# Mutating a minibinder against a DUF4286 family protein

The target is a DUF4286 family protein from Planctomycetota.

Target sequence: MNAPALYEVEATFADHTVAERWVRWMLDEHITEVCRCGATMGRLIRIDGEKVRYVAQYEFASPGQLENYLQHHAPRLRAEGASRFPLELVSYSRRTGIILRPGG

Starting minibinder: SEDADTVTLTYEADGEEHTATLPRDEVPFEPRAEGGVELVLASPNFFAMRTPDGDYLLVATDEDGKDHGFRIEDADKTPEEIVEEFAEAIAEVR

Modelled complex:
């Protein structure tokens, strides 16, 4: 409605082989499913540095649409991820925000 | 402790009382795990699921956005003990 909302999930791994499987799953299945559940776009970013770290970025049309996703869809999708990639193997950090001005 | 399909736990986080609902009769005590994941608690900031091994995984997100996982073993515990462990874990994160 007003500004688009941003939802970011940062994933950190100790084992690059686990990370490679996670990246494949994210790109082949999970990001598409998040978009089917309300995100207007999603992308996966590998973060430079010594840590094996990625950020999934999702945009939603509004904070209300993000709240709807978080309430009605995210628990199931997060549970599916936790089943495939236990929290012993991946550390997640999440954040939300409002997109104030388009870049560029 | 509420009805045949769910139990409700009440917990306190940041001085506020919260309520979470868990499927009791279908998951904690008579699991229907046929090789899949069964979601037993859902909210924007936490979820719980029954694992194929018969335990529970609770995941809760703290105020800094960091996910914390808690494994709650089902063996030798009453339904009330499992719900209490969920409540304690959620409160600890917040």
């Amino acid at each position: 409605m007003n500004a688009p909302a941003l939802y970011e999930v940062e994933a950190t791994f100790a084992d690059h082989t686990v990370a490679e499987r996670w990246v494949r799953w994210m790109l082949d299945e999970h990001i598409t499913e998040v978009c089917r559940c309300g995100a207007t776009m999603g992308r996966l970013i590998r973060i430079d540095g010594e840590k094996v770290r990625y950020v999934a970025q999702y945009e939603f049309a509004s904070p209300g649409q993000l709240e709807n996703y978080l309430q009605h869809h995210a628990p199931r999708l997060r549970a599916e991820g936790a089943s495939r990639f236990p929290l012993e193997l991946v550390s997640y950090s999440r954040r939300t925000g409002i997109i104030l001005r388009p870049g560029g | 402790s509420e009805d045949a399909d769910t139990v409700t736990l009440t917990y306190e986080a940041d001085g506020e009382e919260h309520t979470a609902t868990l499927p009791r009769d279908e998951v904690p005590f008579e699991p229907r795990a046929e090789g899949g994941v069964e979601l037993v608690l859902a909210s924007p900031n936490f979820f719980a699921m029954r694992t194929p091994d018969g335990d529970y995984l609770l995941v809760a997100t703290d105020e800094d956005g960091k996910d914390h996982g808690f494994r709650i073993e089902d063996a030798d515990k009453t339904p009330e003990e499992i719900v209490e462990e969920f409540a304690e874990a959620i409160a600890e994160v917040r």

Every structure and effect described here comes from computational prediction, not from measurement.

## P44F and F47Y

What happens when the starting design, our first parent, takes on P44F and F47Y? Predicted binding is greatly reduced. In the parent, loop residue P44 rests against target L70 and Q71, while F47, on a strand, lies against target R78 and A79. The variant cannot be placed reliably on the target. A freer, bulkier loop or an added hydroxyl could each spoil the fit.

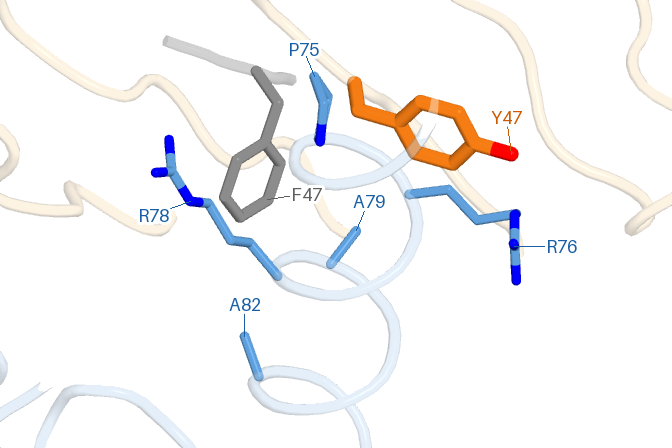
F47Y near target R78, A79 and A82, with the old side chain gray, the new one orange and the target's residues blue. These views use one predicted model apiece and draw its polar contacts as dashes; the discussion ignores those that don't recur across predictions.

## V37S and F47V

How do two smaller side chains, V37S and F47V, fare? The modelled interaction gets much weaker, leaving no dependable bound structure. Binder V37 and F47 both cover target A79 in the parent. Shrinking them probably leaves that nonpolar spot poorly covered, though their effects cannot be separated.

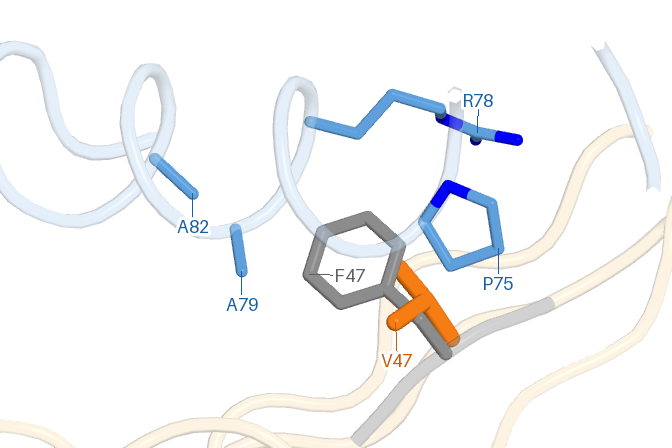
F47V beside target P75, R78, A79 and A82.

## P44M and K66R

What about P44M with K66R? The pair is expected to reduce affinity sharply, and the binder's position becomes uncertain. Methionine lacks the ring that stiffens the binder loop beside target L70 and Q71. Arginine keeps the charge of binder K66 but may alter its hydrogen bond to target S91.

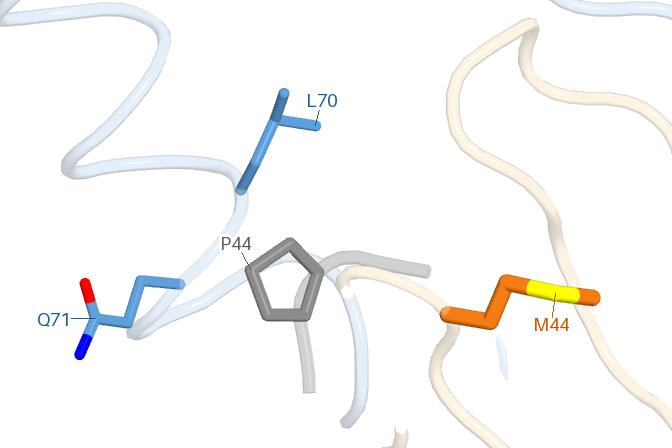
P44M near target L70 and Q71, with the variant laid onto the earlier design's pose.

## F47M and D67E

Does the interface accept F47M and D67E? They are predicted to diminish binding severely, and no convincing complex forms. In the parent, binder D67 makes salt bridges with target R78 and R94, nestles against Y92 and R94, and shares a backbone hydrogen bond with Y92. Glutamate's extra carbon could misplace the charge, while methionine gives up the flat ring of binder F47.

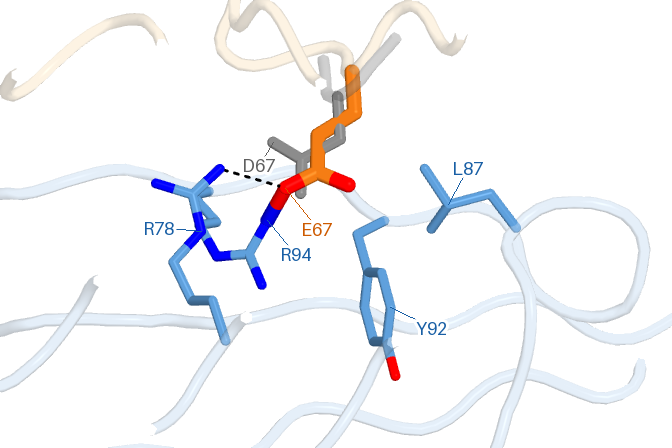
D67E among target R78, L87, Y92 and R94.

## L39K and P44K

What do two lysines, L39K and P44K, bring? Predicted binding falls steeply, with no trustworthy arrangement of the two proteins. Binder L39 lies against target P75 and R76 in the parent, so lysine there may bring like charges together. Binder P44 again loses its ring, but as in its earlier replacements, a second mutation obscures its role.

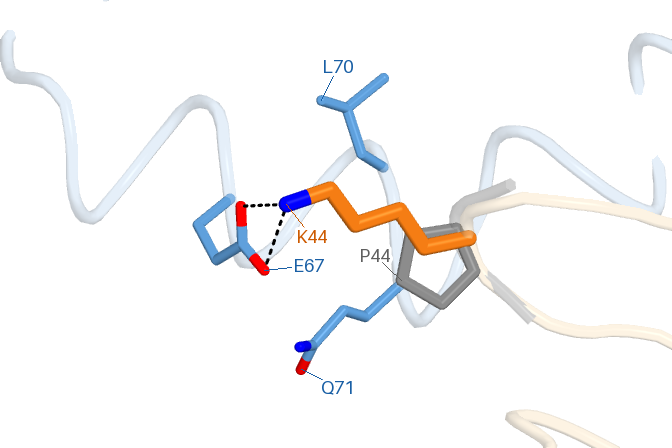
P44K near target E67, L70 and Q71.

## V37I and S43A

How does the binder respond to V37I and S43A? Predicted binding is essentially unchanged. Isoleucine extends the binder loop's reach from target A79 to E80 and S83. Binder S43 only grazes target L70 and P75, and alanine still grazes P75. Touching more residues brings no evident gain, so the parent stays.

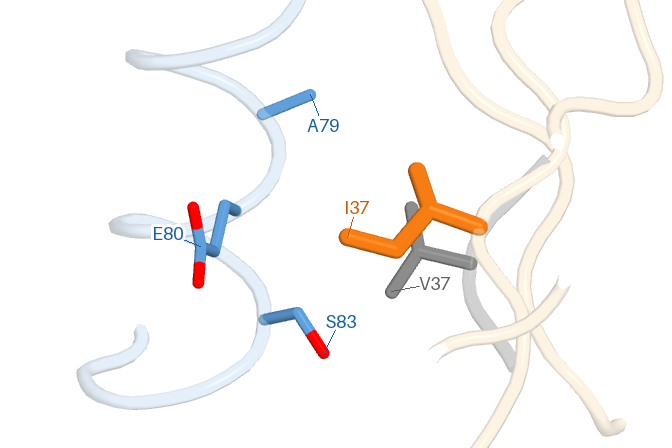
V37I beside target A79, E80 and S83.

## R32P

What does R32P do on its own? The modelled interaction gets weaker. Binder R32 sits in a loop without lasting contact with the target, and proline merely brushes target R76. These contacts do not explain the loss, although proline may restrict the loop's shape.

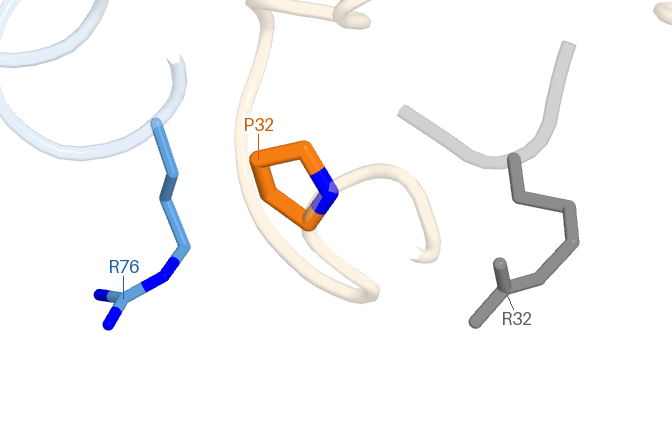
R32P near target R76, with the old binder laid onto the new pose.

## F47L

Can leucine stand in for phenylalanine in F47L? This single mutation is expected to reduce affinity drastically, and the binder no longer settles into a reliable position. Here the effect belongs to binder position 47 alone. Leucine is hydrophobic too, which suggests that the surface at target R78 and A79 needs the size and flat shape of the ring.

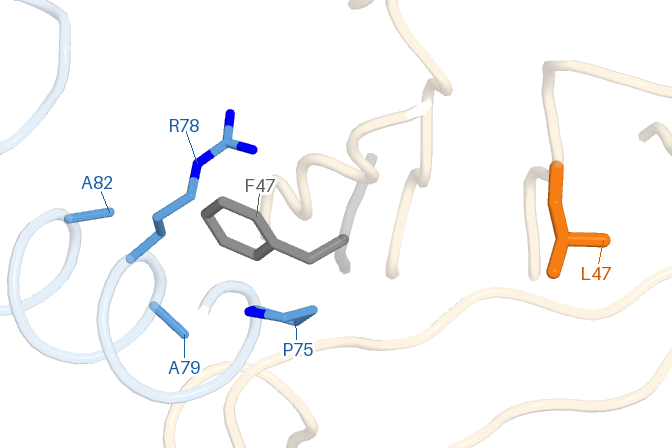
F47L beside target P75, R78, A79 and A82.

## F47Y and M49S

What if F47Y is paired with M49S? Predicted binding is again far lower, and the complex is poorly defined. Binder M49 covers target A79 and S83 in the parent, a job for which serine is probably too short and polar. Tyrosine has now appeared at binder position 47 in two much weaker variants, but never alone, so its hydroxyl is only a suspect.

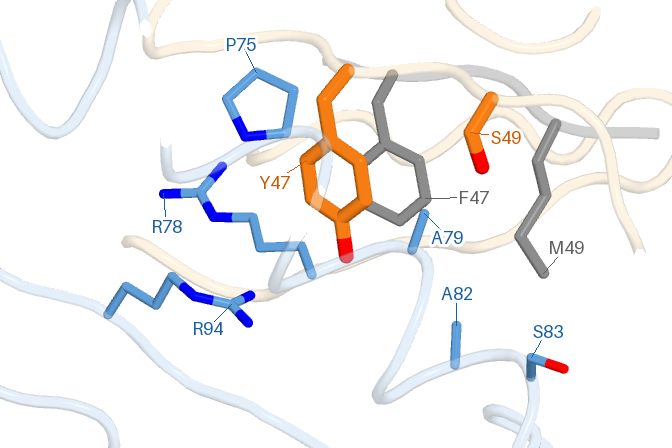
F47Y and M49S near target R78, A79, A82 and S83.

## K66V and D74A

What follows from removing two charges with K66V and D74A? The pair is predicted to boost binding and becomes the new parent. Binder K66 gives up its hydrogen bond to target S91, and valine only skims Y92 and S93. Binder position 74, in a loop, makes no lasting contact before or after.

Valine favors strands, so it might steady the binder strand that pairs with the target's backbone. The contacts alone do not account for the gain, and neither mutation can claim it.

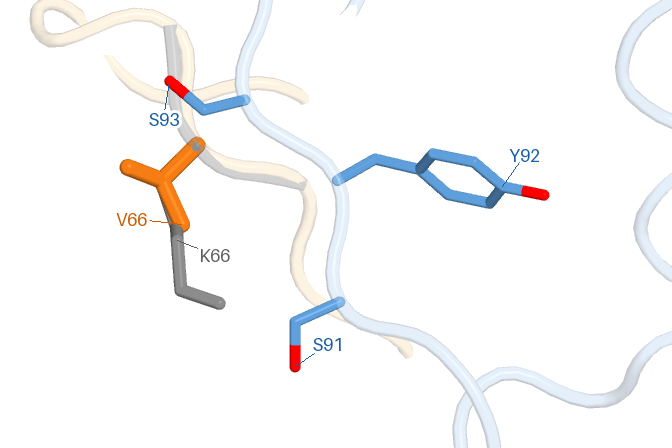
K66V near target S91, Y92 and S93.

## L57Y

What does L57Y do to this parent? It is expected to enhance affinity, and it is carried forward. Leucine, on a binder strand, scarcely reaches target A82. Tyrosine lies against target A82 and P86 and forms a hydrogen bond to the backbone of L87. Elsewhere, binder F47 gains contact with target A82, and binder R71 forms a salt bridge with target E88.

Tyrosine seems suited to this meeting of target helix and loop because it offers both a broad ring and a polar tip.

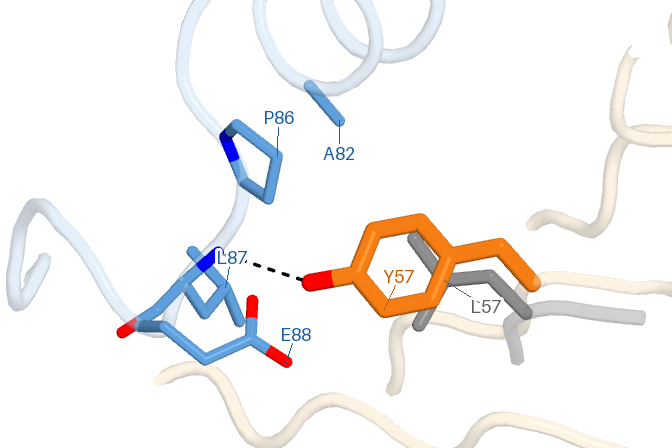
L57Y beside target A82, P86, L87 and E88.

## E34K and Y57K

How do E34K and Y57K compare with that parent? Predicted binding is reduced. Lysine at binder position 57 loses the tyrosine's packing and hydrogen bond, and only brushes target P86 and E88. Binder V37, M49 and R71 also let go of target E80, S83 and E88, respectively. Binder position 34 has no lasting contact in either form, so the missing tyrosine is the likelier cause.

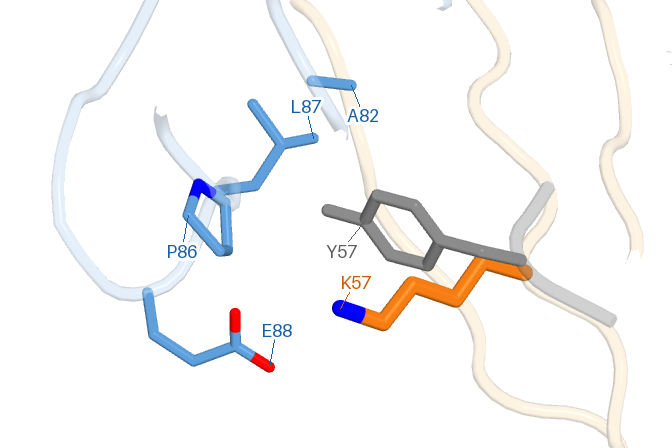
Y57K near target A82, P86, L87 and E88.

## R32P and E38A

What happens when R32P returns alongside E38A? The modelled interaction gets stronger, and this variant becomes the parent. Neither binder loop position holds a contact with the target before or after, so contacts offer no explanation. R32P alone was unfavorable in the starting design, but both its partner and its parent differ now, so the gain cannot simply be assigned to E38A.

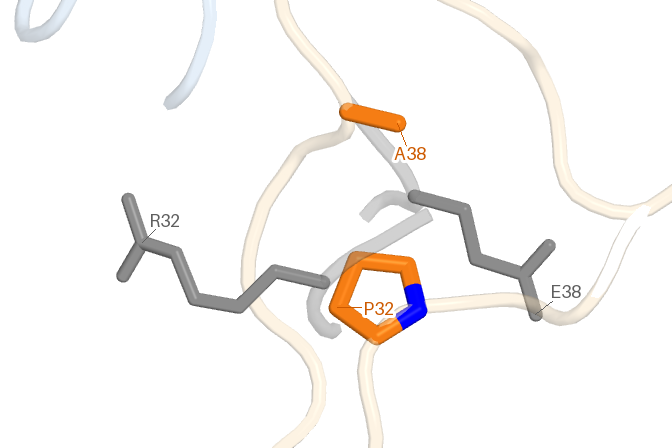
R32P and E38A, with the old binder laid onto the new pose and no target residue close enough to be drawn.

## H18R and A33L

What is the effect of H18R with A33L? They are predicted to diminish binding greatly. Binder position 18, on a strand, stays clear of the target. Leucine at loop position 33 newly reaches target A79, and binder E34 gains a salt bridge with target R84. Meanwhile, binder V37 loses target A79 and E80, and binder M49 loses S83. The leucine may be displacing contacts worth more than those it adds.

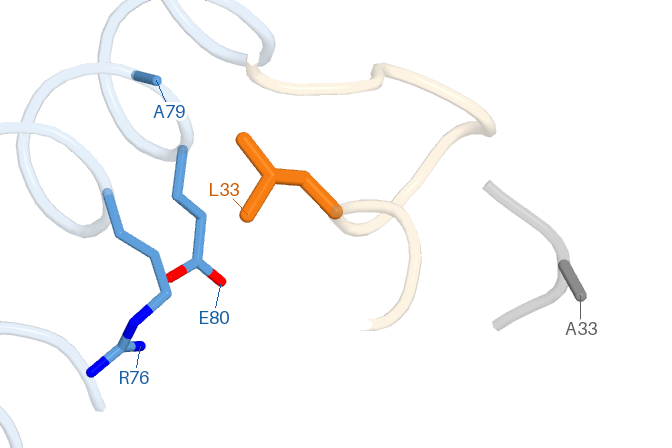
A33L near target R76, A79 and E80, with the old binder laid onto the new pose.

## M49F and Y57H

How does the binder fare with M49F and Y57H? The modelled interaction becomes far weaker. Phenylalanine touches the same target residues as methionine: A79, A82 and S83. Histidine, however, keeps none of the tyrosine's contacts. Binder P44 also loses its packing against target L70 and a backbone hydrogen bond to R78, and binder F47 loses A82. Histidine may be too short, the rigid phenylalanine may shift the binder, or both.

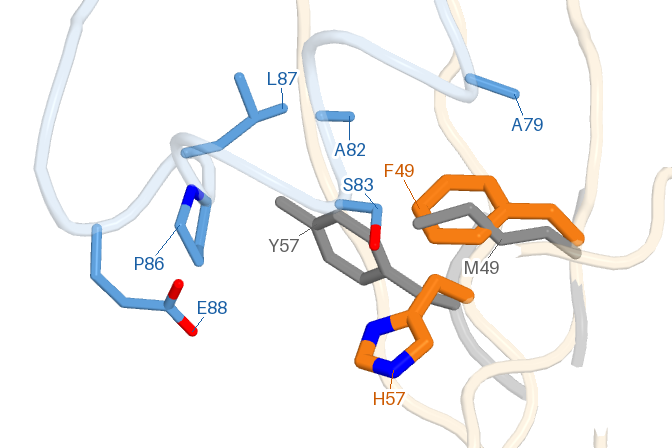
M49F and Y57H near target A79, A82, S83, P86 and L87.

## V66A and R71E

What do V66A and R71E do together? They are expected to reduce affinity. Alanine at binder position 66 skims target Y92 and S93 much as valine does. On the same strand, R71E replaces the salt bridge to target E88 with two neighboring negative charges, and binder Y57 loses contact with target A82. Repulsion is a plausible cause, though alanine's lower preference for strands may contribute.

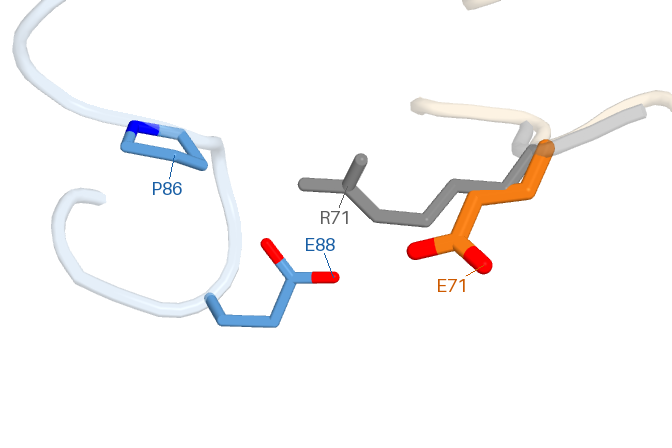
R71E near target P86 and E88.

## F86M

What about F86M? Predicted binding is reduced, so the parent is retained. Binder F86 belongs to a helix, and neither it nor methionine makes lasting contact with the target. Any effect is presumably indirect, perhaps through packing within the binder.

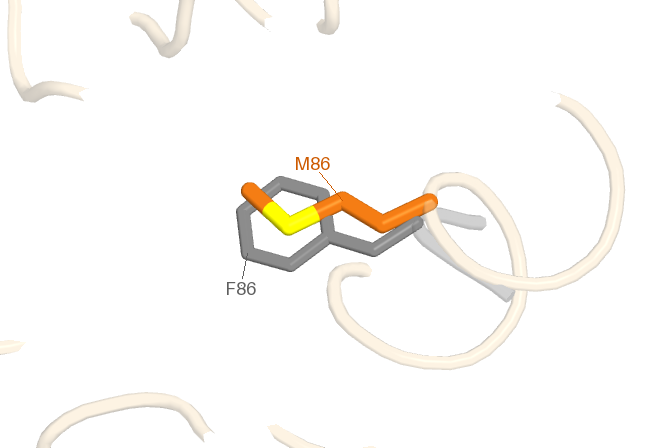
F86M, with no target residue close enough to be drawn.

## The resulting design

The best design carries R32P, E38A, L57Y, K66V and D74A. Its predicted binding is far stronger than the starting design's, and its interface is modelled with confidence.

Final minibinder: SEDADTVTLTYEADGEEHTATLPRDEVPFEPPAEGGVALVLASPNFFAMRTPDGDYYLVATDEDGVDHGFRIEAADKTPEEIVEEFAEAIAEVR

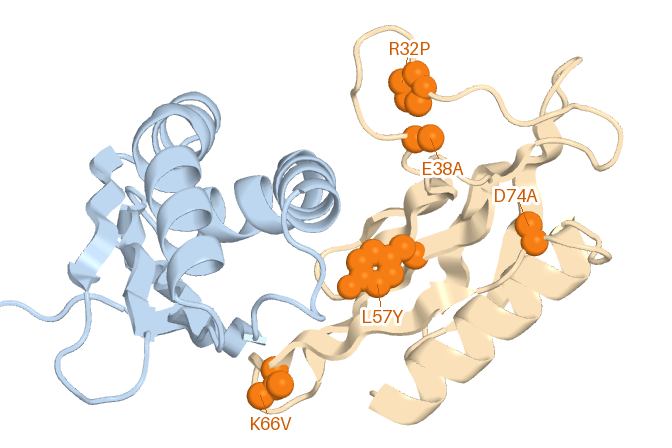
The whole final complex, with the target pale blue, the binder pale orange and the side chains that differ from the start as orange spheres.

## What this target wants from a binder

The predictions favor a nonpolar cover over the target's helical surface around R78, A79, A82 and S83. Phenylalanine at binder position 47 is the clearest requirement, since even leucine is a poor substitute. Around it, they favor keeping methionine at 49, valine or isoleucine at 37, leucine at 39 and proline at 44, although these were changed only in pairs.

At the target loop, the predictions favor tyrosine at binder position 57, reaching P86 and the backbone of L87, and a positive residue at 71 facing E88. They also favor keeping binder D67 between target R78 and R94, along with the backbone bonds from binder G65 and D67 to target R94 and Y92. The best design has valine at 66 and does without the hydrogen bond to target S91. Binder A42, V59 and T61 also meet the target but were never varied.

The patterns to avoid are smaller or polar residues in the nonpolar cover, lysine or histidine in place of binder Y57, a negative charge facing target E88, and bulk at binder position 33 that may crowd out existing contacts. Positions away from the interface also move predicted binding, so they deserve testing in the design that will carry them.